# Fitting an antibody to a bacterial cold shock domain

An arginine reaches out from a loop of our target, a bacterial cold shock domain-containing protein, and meets both chains of an antibody Fv. Around it lie acidic loop residues and exposed aromatic rings, each with its own demands on a binder.

Target sequence: MQNGTVTDFDADRGWGTIRDDVKMHEYFFHCTAIADGSRFIEVGAPCTFVLAPGHGGRFEATDVNSRVAR

Starting antibody: VH: QVQLVQSGAEVKKPGSSVKVSCKASGYTFTDYGIEWVRQAPGQGLEWMGIIWPAAGIPDYNQRFKGRVTITADESTSTAYMELSSLRSEDTAVYYCARDTVPGTGALSLWGQGTLVTVSS VL: DIVMTQTPLSLSVTPGQPASISCRSSQSVVSPKGRTFLHWYLQKPGQSPQLLIYEASNRFSGVPDRFSGSGSGTDFTLKISRVEAEDVGVYYCMQSFKIPTTFGQGTKLEIK

Computed backbone of the complex, before any changes:
Amino acid sequence: MQNGTVTDFDADRGWGTIRDDVKMHEYFFHCTAIADGSRFIEVGAPCTFVLAPGHGGRFEATDVNSRVAR
Amino acid sequence: QVQLVQSGAEVKKPGSSVKVSCKASGYTFTDYGIEWVRQAPGQGLEWMGIIWPAAGIPDYNQRFKGRVTITADESTSTAYMELSSLRSEDTAVYYCARDTVPGTGALSLWGQGTLVTVSS
Amino acid sequence: DIVMTQTPLSLSVTPGQPASISCRSSQSVVSPKGRTFLHWYLQKPGQSPQLLIYEASNRFSGVPDRFSGSGSGTDFTLKISRVEAEDVGVYYCMQSFKIPTTFGQGTKLEIK
Repeated sequence: MQNGTVTDFDADRGWGTIRDDVKMHEYFFHCTAIADGSRFIEVGAPCTFVLAPGHGGRFEATDVNSRVAR
Repeated sequence: QVQLVQSGAEVKKPGSSVKVSCKASGYTFTDYGIEWVRQAPGQGLEWMGIIWPAAGIPDYNQRFKGRVTITADESTSTAYMELSSLRSEDTAVYYCARDTVPGTGALSLWGQGTLVTVSS
Repeated sequence: DIVMTQTPLSLSVTPGQPASISCRSSQSVVSPKGRTFLHWYLQKPGQSPQLLIYEASNRFSGVPDRFSGSGSGTDFTLKISRVEAEDVGVYYCMQSFKIPTTFGQGTKLEIK
């Protein structure tokens, strides 16, 4: 489980990117990977995620949880 | 002109499947998700699922328990909704829809609807 | 699932009089940064639904200014300042915040 920051999100295409806060690498995620069922996640949101193999053999972010307090 | 045009009405027997098409024109098909909503006669609106054509990834309302399959064909700019193991309570008008206010999910563009009648 | 509850389910209005429809969600439909994912539709008899209000309070293009929306969190209202004959139909609220997307039961508006 990694900590990251959402760097981009396109709700109409259903995808975004998360930058790992330590490695500074960006990973693709689809909004179906947002764990609480939200269709949206805000750019700049701090989150946790898990890397998994995606299409084309690239790692993608999964189990994306925003850490934004209420 | 931006529009969604659906396939025509269908009459089906219980236990069969139906596949409704939704052809998009006037915009870049992969820029937006296509959502499916149905309405039984005299009843309210029920969301069935969505596909994001750019990713080719669908998501479903779990109340259909794997009976619904939503797909998209980029080469024809057409989305499809297939409902299997049909029952009489699946008689409804089936709509495809898309937002036009970006990033909202507000369904501002609707197909004309496809009546599917399930009867023996 | 987020349950959307409309009240009333039916109303009958004299032309020229105001109408008000309530929609309540079982959980918040507001993002952490304050965007509200609550929308209103009108379905006229025999037609597809049409968008009236998006994100609680914004009129969609071409919608008359007698329609207005308000509310926040879980409690939302659609108002028609002066009902006209063309406003007849069923009004739905809808949340697009979480999957599955859900609609209210509908409010049928009639002219008396």

All structures and binding effects here are computed, not measured. Numbering runs sequentially along each chain, and the starting antibody is our first running best.

## 1. Heavy-chain A54G

Ala54 in CDR-H2 rests against target Arg13 and Trp15. With A54G, predicted binding deteriorates sharply relative to the running best. No reliable pose emerges. Glycine probably costs both a snug methyl group and some loop rigidity.

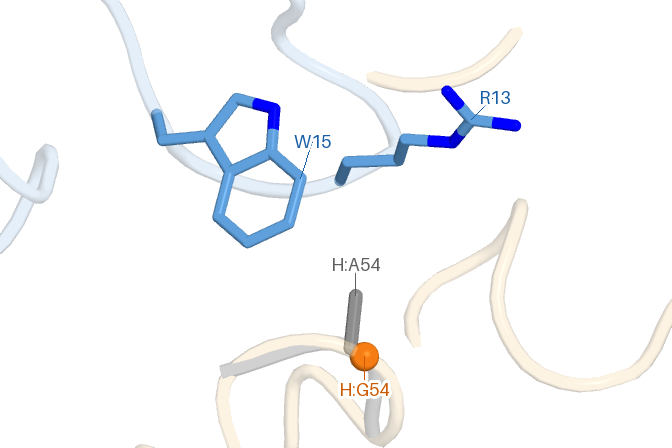
Heavy-chain A54G overlaid on the earlier pose, with the old side chain gray, the new residue orange and target Arg13 and Trp15 blue. In every panel, a dashed line is a polar contact in that particular model; the text goes by what most predictions agree on, which may be fewer bonds.

## 2. Heavy-chain D31I / light-chain K98V

Heavy-chain Asp31 forms a salt bridge with target Arg13. Light-chain Lys98 forms another with target Asp36 and touches Gly37 and Ser38. The variant's affinity is estimated to be far lower than that of the running best. Its placement is uncertain. Lost charge pairing could be responsible, but neither substitution can be singled out.

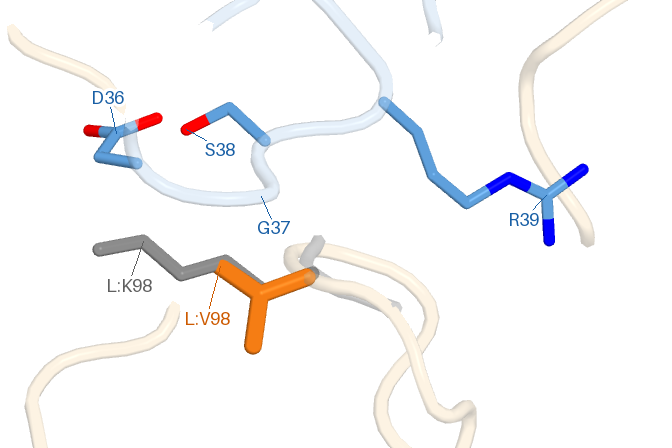
Light-chain K98V on the earlier pose, beside target Asp36, Gly37 and Ser38.

## 3. Heavy-chain W52S / light-chain F37V

Heavy-chain Trp52 spreads across target Arg13, Gly14, His30, Cys31 and Thr32, while light-chain Phe37 meets target Phe40. Benchmarked against the running best, this variant ranks far lower for predicted binding. It finds no convincing pose. Shrinking both aromatic residues likely leaves gaps, though their separate costs are unknown.

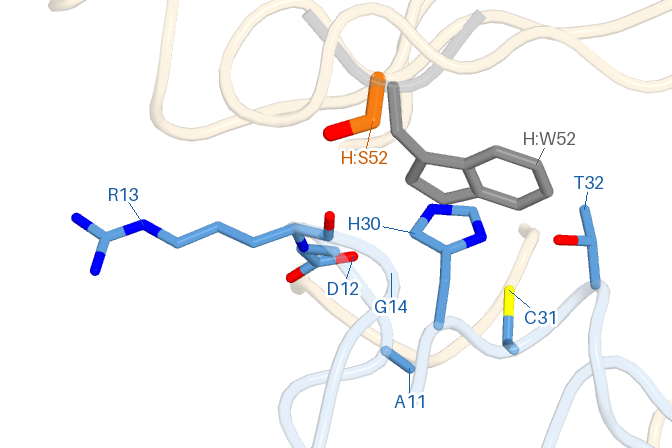
Heavy-chain W52S on the earlier pose, near target Arg13, His30 and Thr32.

## 4. Heavy-chain T30V / light-chain K33E

Heavy-chain Thr30 only grazes target Arg13. Light-chain Lys33 lies against target Glu42, hydrogen-bonds to it through its own backbone, and also bonds to the backbone of target Val43. Together, the substitutions are predicted to be very detrimental to binding. The new contacts cannot be trusted. Placing an acid beside Glu42 is a plausible cause, although T30V may contribute.

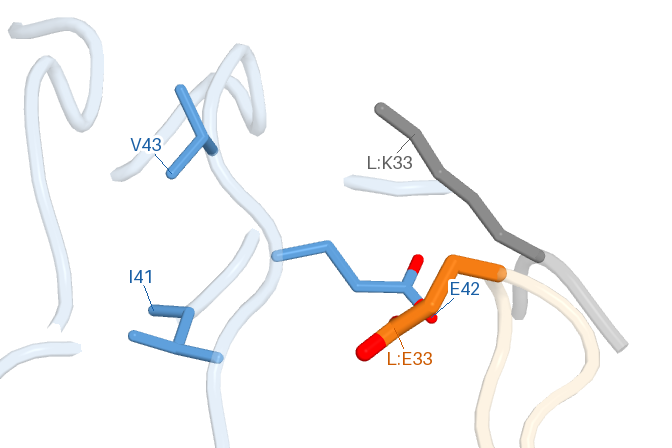
Light-chain K33E on the earlier pose, beside target Glu42 and Val43.

## 5. Heavy-chain A55I

Ala55 in CDR-H2 touches target Trp15. Swap in isoleucine and the antibody is expected to become a much weaker binder. No dependable pose results. Isoleucine branches right next to the backbone, a shape this spot may struggle to accommodate.

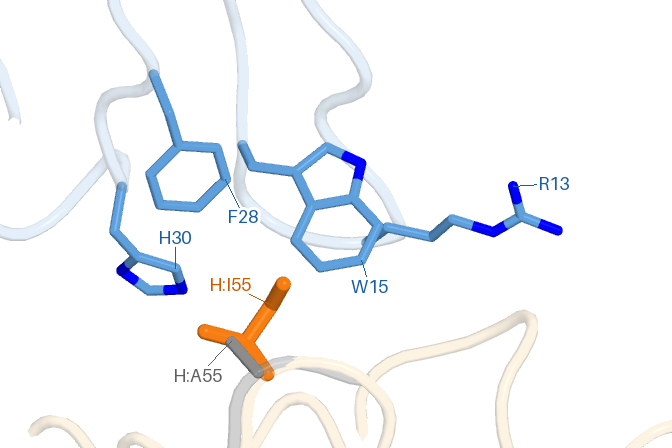
Heavy-chain A55I on the earlier pose, near target Trp15, Phe28 and His30.

## 6. Light-chain K98Q

Lys98 in CDR-L3 pairs with target Asp36 and lies along Gly37 and Ser38. With K98Q in place, modelled binding is about the same as for the running best, so lysine stays. Glutamine keeps only the Gly37 contact. The salt bridge therefore seems dispensable, suggesting that design 2 suffers from D31I, from valine itself, or from their combination.

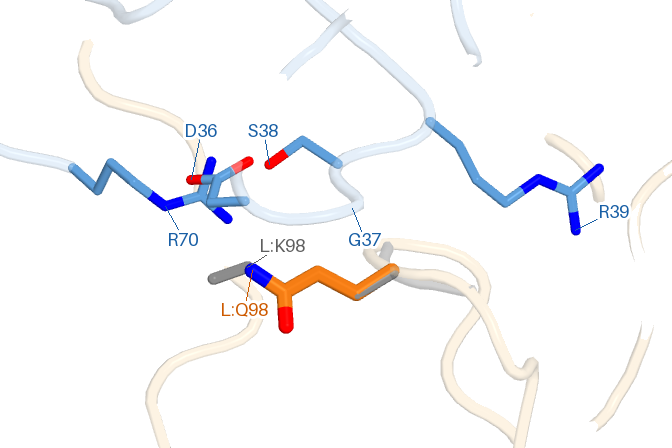
Light-chain K98Q with target Asp36, Gly37 and Ser38.

## 7. Heavy-chain G103L

The backbone of Gly103 in CDR-H3 hydrogen-bonds to target Asp12. Relative to the running best, computed binding deteriorates greatly with G103L. The complex has no well-defined arrangement. Leucine may crowd the site or disfavor a backbone shape that glycine adopts easily.

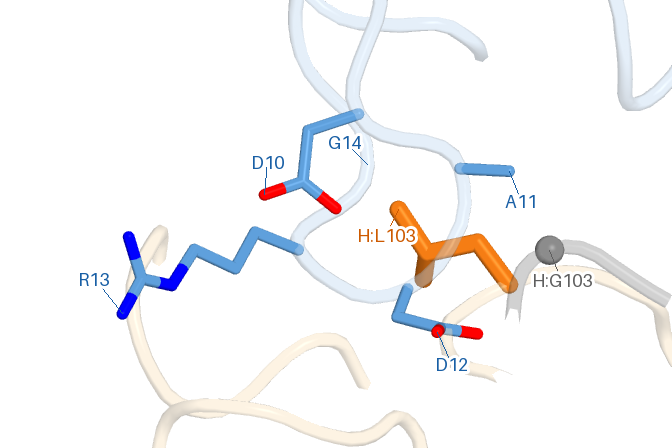
Heavy-chain G103L on the earlier pose, near target Ala11, Asp12 and Arg13.

## 8. Heavy-chain I57N

Ile57 in CDR-H2 leans on target His30. The I57N variant's affinity is estimated to fall far below that of the running best. No credible pose is available to inspect, but a polar amide is probably a poor replacement for hydrocarbon against the histidine ring.

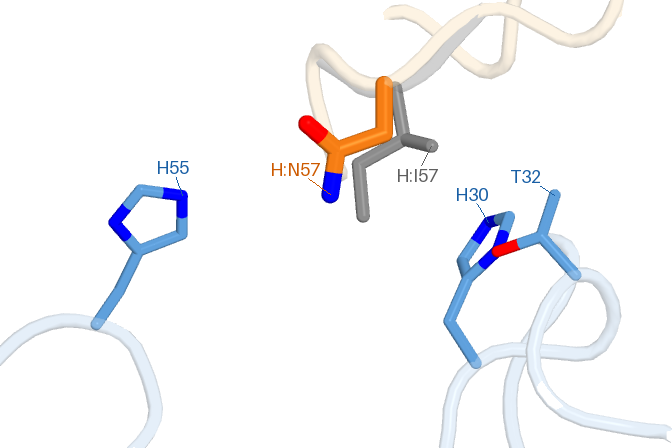
Heavy-chain I57N on the earlier pose, near target His30, Thr32 and His55.

## 9. Heavy-chain T104F

Thr104 in CDR-H3 just brushes target Phe40. Against the running best, T104F ranks lower for predicted binding.

Phenylalanine contacts target Ala11 and Phe40. Heavy-chain Asp99 trades its proximity to target Asp12 for a salt bridge with target Arg39, and heavy-chain Val101 replaces Gly103 in hydrogen-bonding to Asp12. These mostly attractive changes don't explain the decline, though loop strain might.

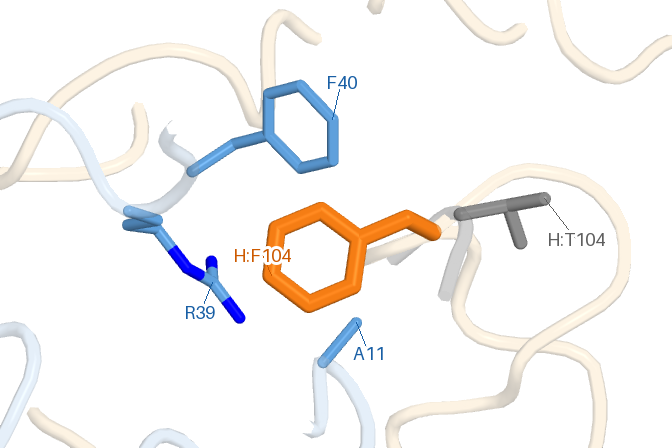
Heavy-chain T104F with target Ala11, Arg39 and Phe40.

## 10. Light-chain I99L

Ile99 in CDR-L3 rests on target Arg39 and shares a backbone-to-backbone hydrogen bond with target Gly37. I99L is predicted to be neutral for binding and is not kept. Leucine preserves both interactions, so either hydrophobic shape seems adequate.

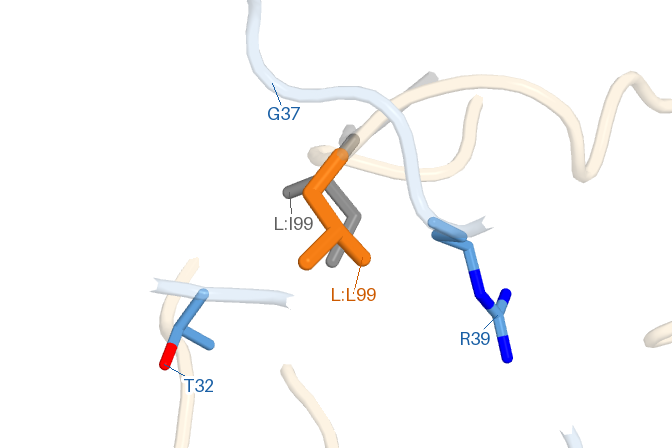
Light-chain I99L with target Thr32, Gly37 and Arg39.

## 11. Heavy-chain D99Y

Asp99 in CDR-H3 sits near target Asp12. Swap in tyrosine and the antibody ends up a stronger predicted binder, replacing the starting antibody as the running best.

Tyrosine lies against Asp12 and hydrogen-bonds to it and to the backbone of target Ala11. Heavy-chain Ile57 gains contact with target Thr32, while heavy-chain Gly33 loses its backbone bond to Asp12. The benefit likely comes from exchanging repulsion between neighboring acids for hydrogen bonding.

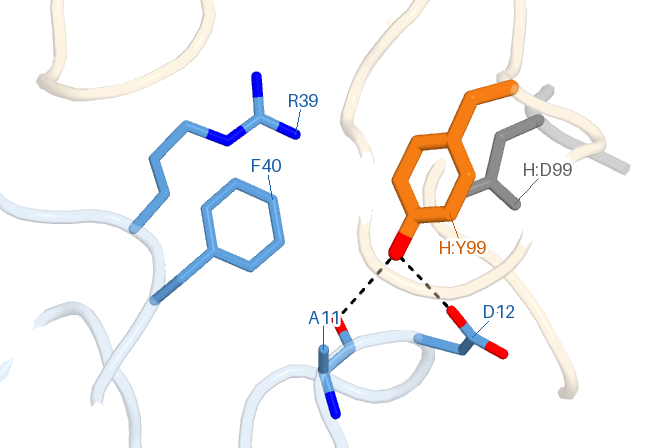
Heavy-chain D99Y with target Ala11, Asp12 and Arg39.

## 12. Light-chain T101R

Thr101 in CDR-L3 hydrogen-bonds to target Arg39, the arginine that also pairs with heavy-chain Glu35. With T101R in place, modelled binding is far weaker than for the running best. The pose is unresolved. A second arginine would probably crowd and repel the target's own.

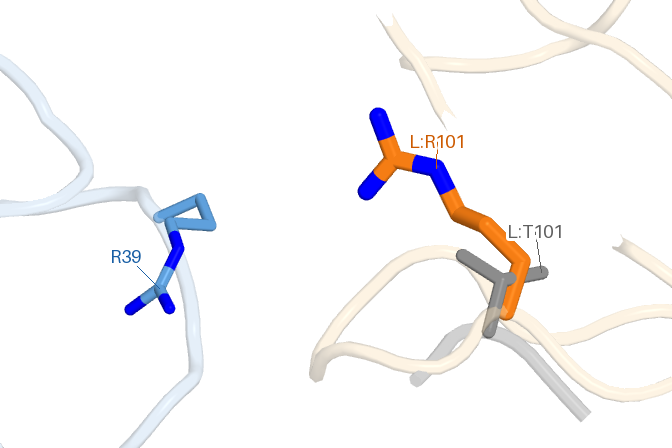
Light-chain T101R on the earlier pose, beside target Arg39.

## 13. Heavy-chain A55L/Y99N

Ala55 touches target Trp15, and Tyr99 bonds to target Ala11 and Asp12. With A55L/Y99N, predicted binding improves on the running best, and both substitutions carry forward.

Leu55 reaches target Phe28 and His30. Asn99 keeps a hydrogen bond to Asp12, and heavy-chain Gly33 regains its own. Heavy-chain Ala54 and Ile57 lose touch with target Arg13 and Thr32, respectively. Leucine branches farther from the backbone than isoleucine, which may help it fit, while asparagine offers a compact, neutral partner for Asp12. Either or both could account for the gain.

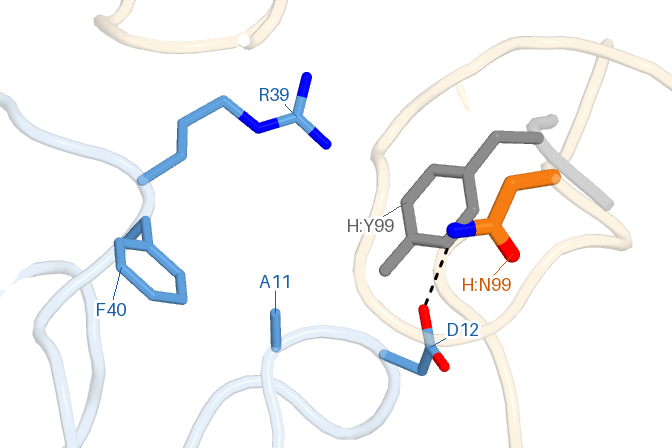
Heavy-chain Y99N with target Ala11, Asp12 and Arg39.

## 14. Light-chain F97N

Phe97 in CDR-L3 makes a backbone-to-backbone hydrogen bond with target Arg39. The F97N variant's estimated affinity is close to that of the running best, and phenylalanine stays. Asparagine makes the same bond, suggesting that the backbone matters more here than the ring.

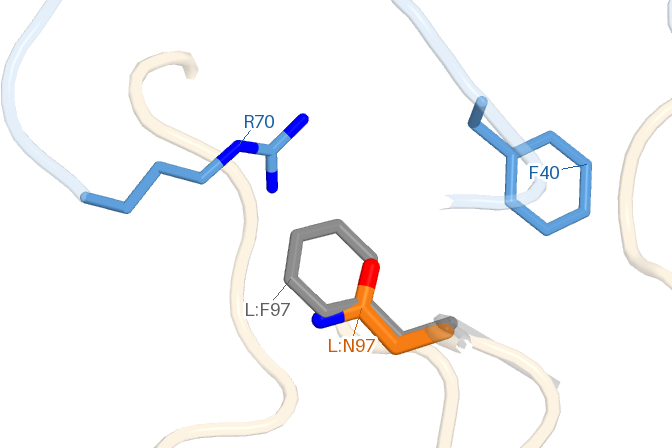
Light-chain F97N with target Phe40 and Arg70.

## 15. Light-chain P100Q

Pro100 in CDR-L3 has no consistent contact with the target. Compared with the running best, P100Q ranks higher for predicted binding and is kept.

Glutamine makes no lasting contact either. However, light-chain Lys98 gains a hydrogen bond to the backbone of target Asp36, and light-chain Ile99 now meets target Cys31 and Thr32. Heavy-chain Trp52 and Leu55 lose contact with target Gly14 and His30, respectively. Removing proline's constraint may let the loop settle more favorably.

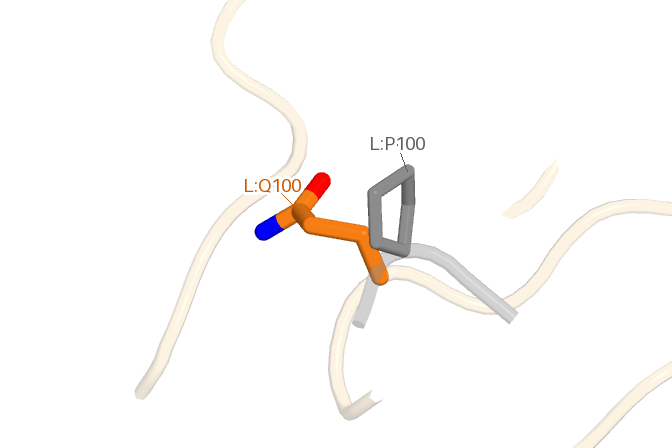
Light-chain P100Q, with no target residue close enough to draw.

## What this target wants from a binder

The overall best is design 15, which carries heavy-chain A55L/D99N and light-chain P100Q. It is predicted to bind far better than the start, with a confidently modelled interface.

Final antibody: VH: QVQLVQSGAEVKKPGSSVKVSCKASGYTFTDYGIEWVRQAPGQGLEWMGIIWPALGIPDYNQRFKGRVTITADESTSTAYMELSSLRSEDTAVYYCARNTVPGTGALSLWGQGTLVTVSS VL: DIVMTQTPLSLSVTPGQPASISCRSSQSVVSPKGRTFLHWYLQKPGQSPQLLIYEASNRFSGVPDRFSGSGSGTDFTLKISRVEAEDVGVYYCMQSFKIQTTFGQGTKLEIK

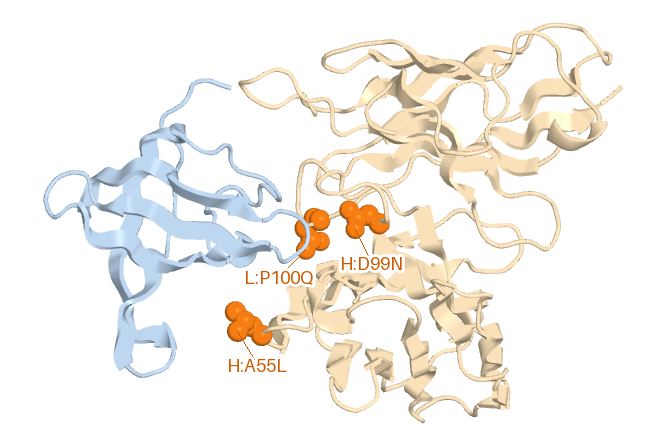
The final complex, with the target pale blue, the antibody pale orange and side chains that differ from the start as orange spheres.

Around target Asp12, the predictions favor a neutral hydrogen-bond donor at heavy-chain 99, with heavy-chain Gly103 and Thr104 retained. Target Arg39 is served by an acid at heavy-chain 35, a small hydroxyl side chain at light-chain 101 and an aliphatic one at light-chain 99. Keeping heavy-chain Asp31 opposite target Arg13 and light-chain Lys33 beside target Glu42 looks prudent, though each is changed only alongside another substitution.

For packing, the favored design uses heavy-chain Trp52, Ala54, Ile57 and Leu55, the last finishing against target Trp15, Phe28 and His55. Light-chain Phe37 supplies a ring for target Phe40. In CDR-L3, positions 97 and 98 tolerate neutral amides, and glutamine is preferred to proline at 100.

The predictions argue against like charges facing target Asp12, Arg39 or Glu42. In the heavy chain, they also discourage stripping hydrophobic surface from CDR-H2, placing isoleucine at 55, or adding bulk at 103 and 104.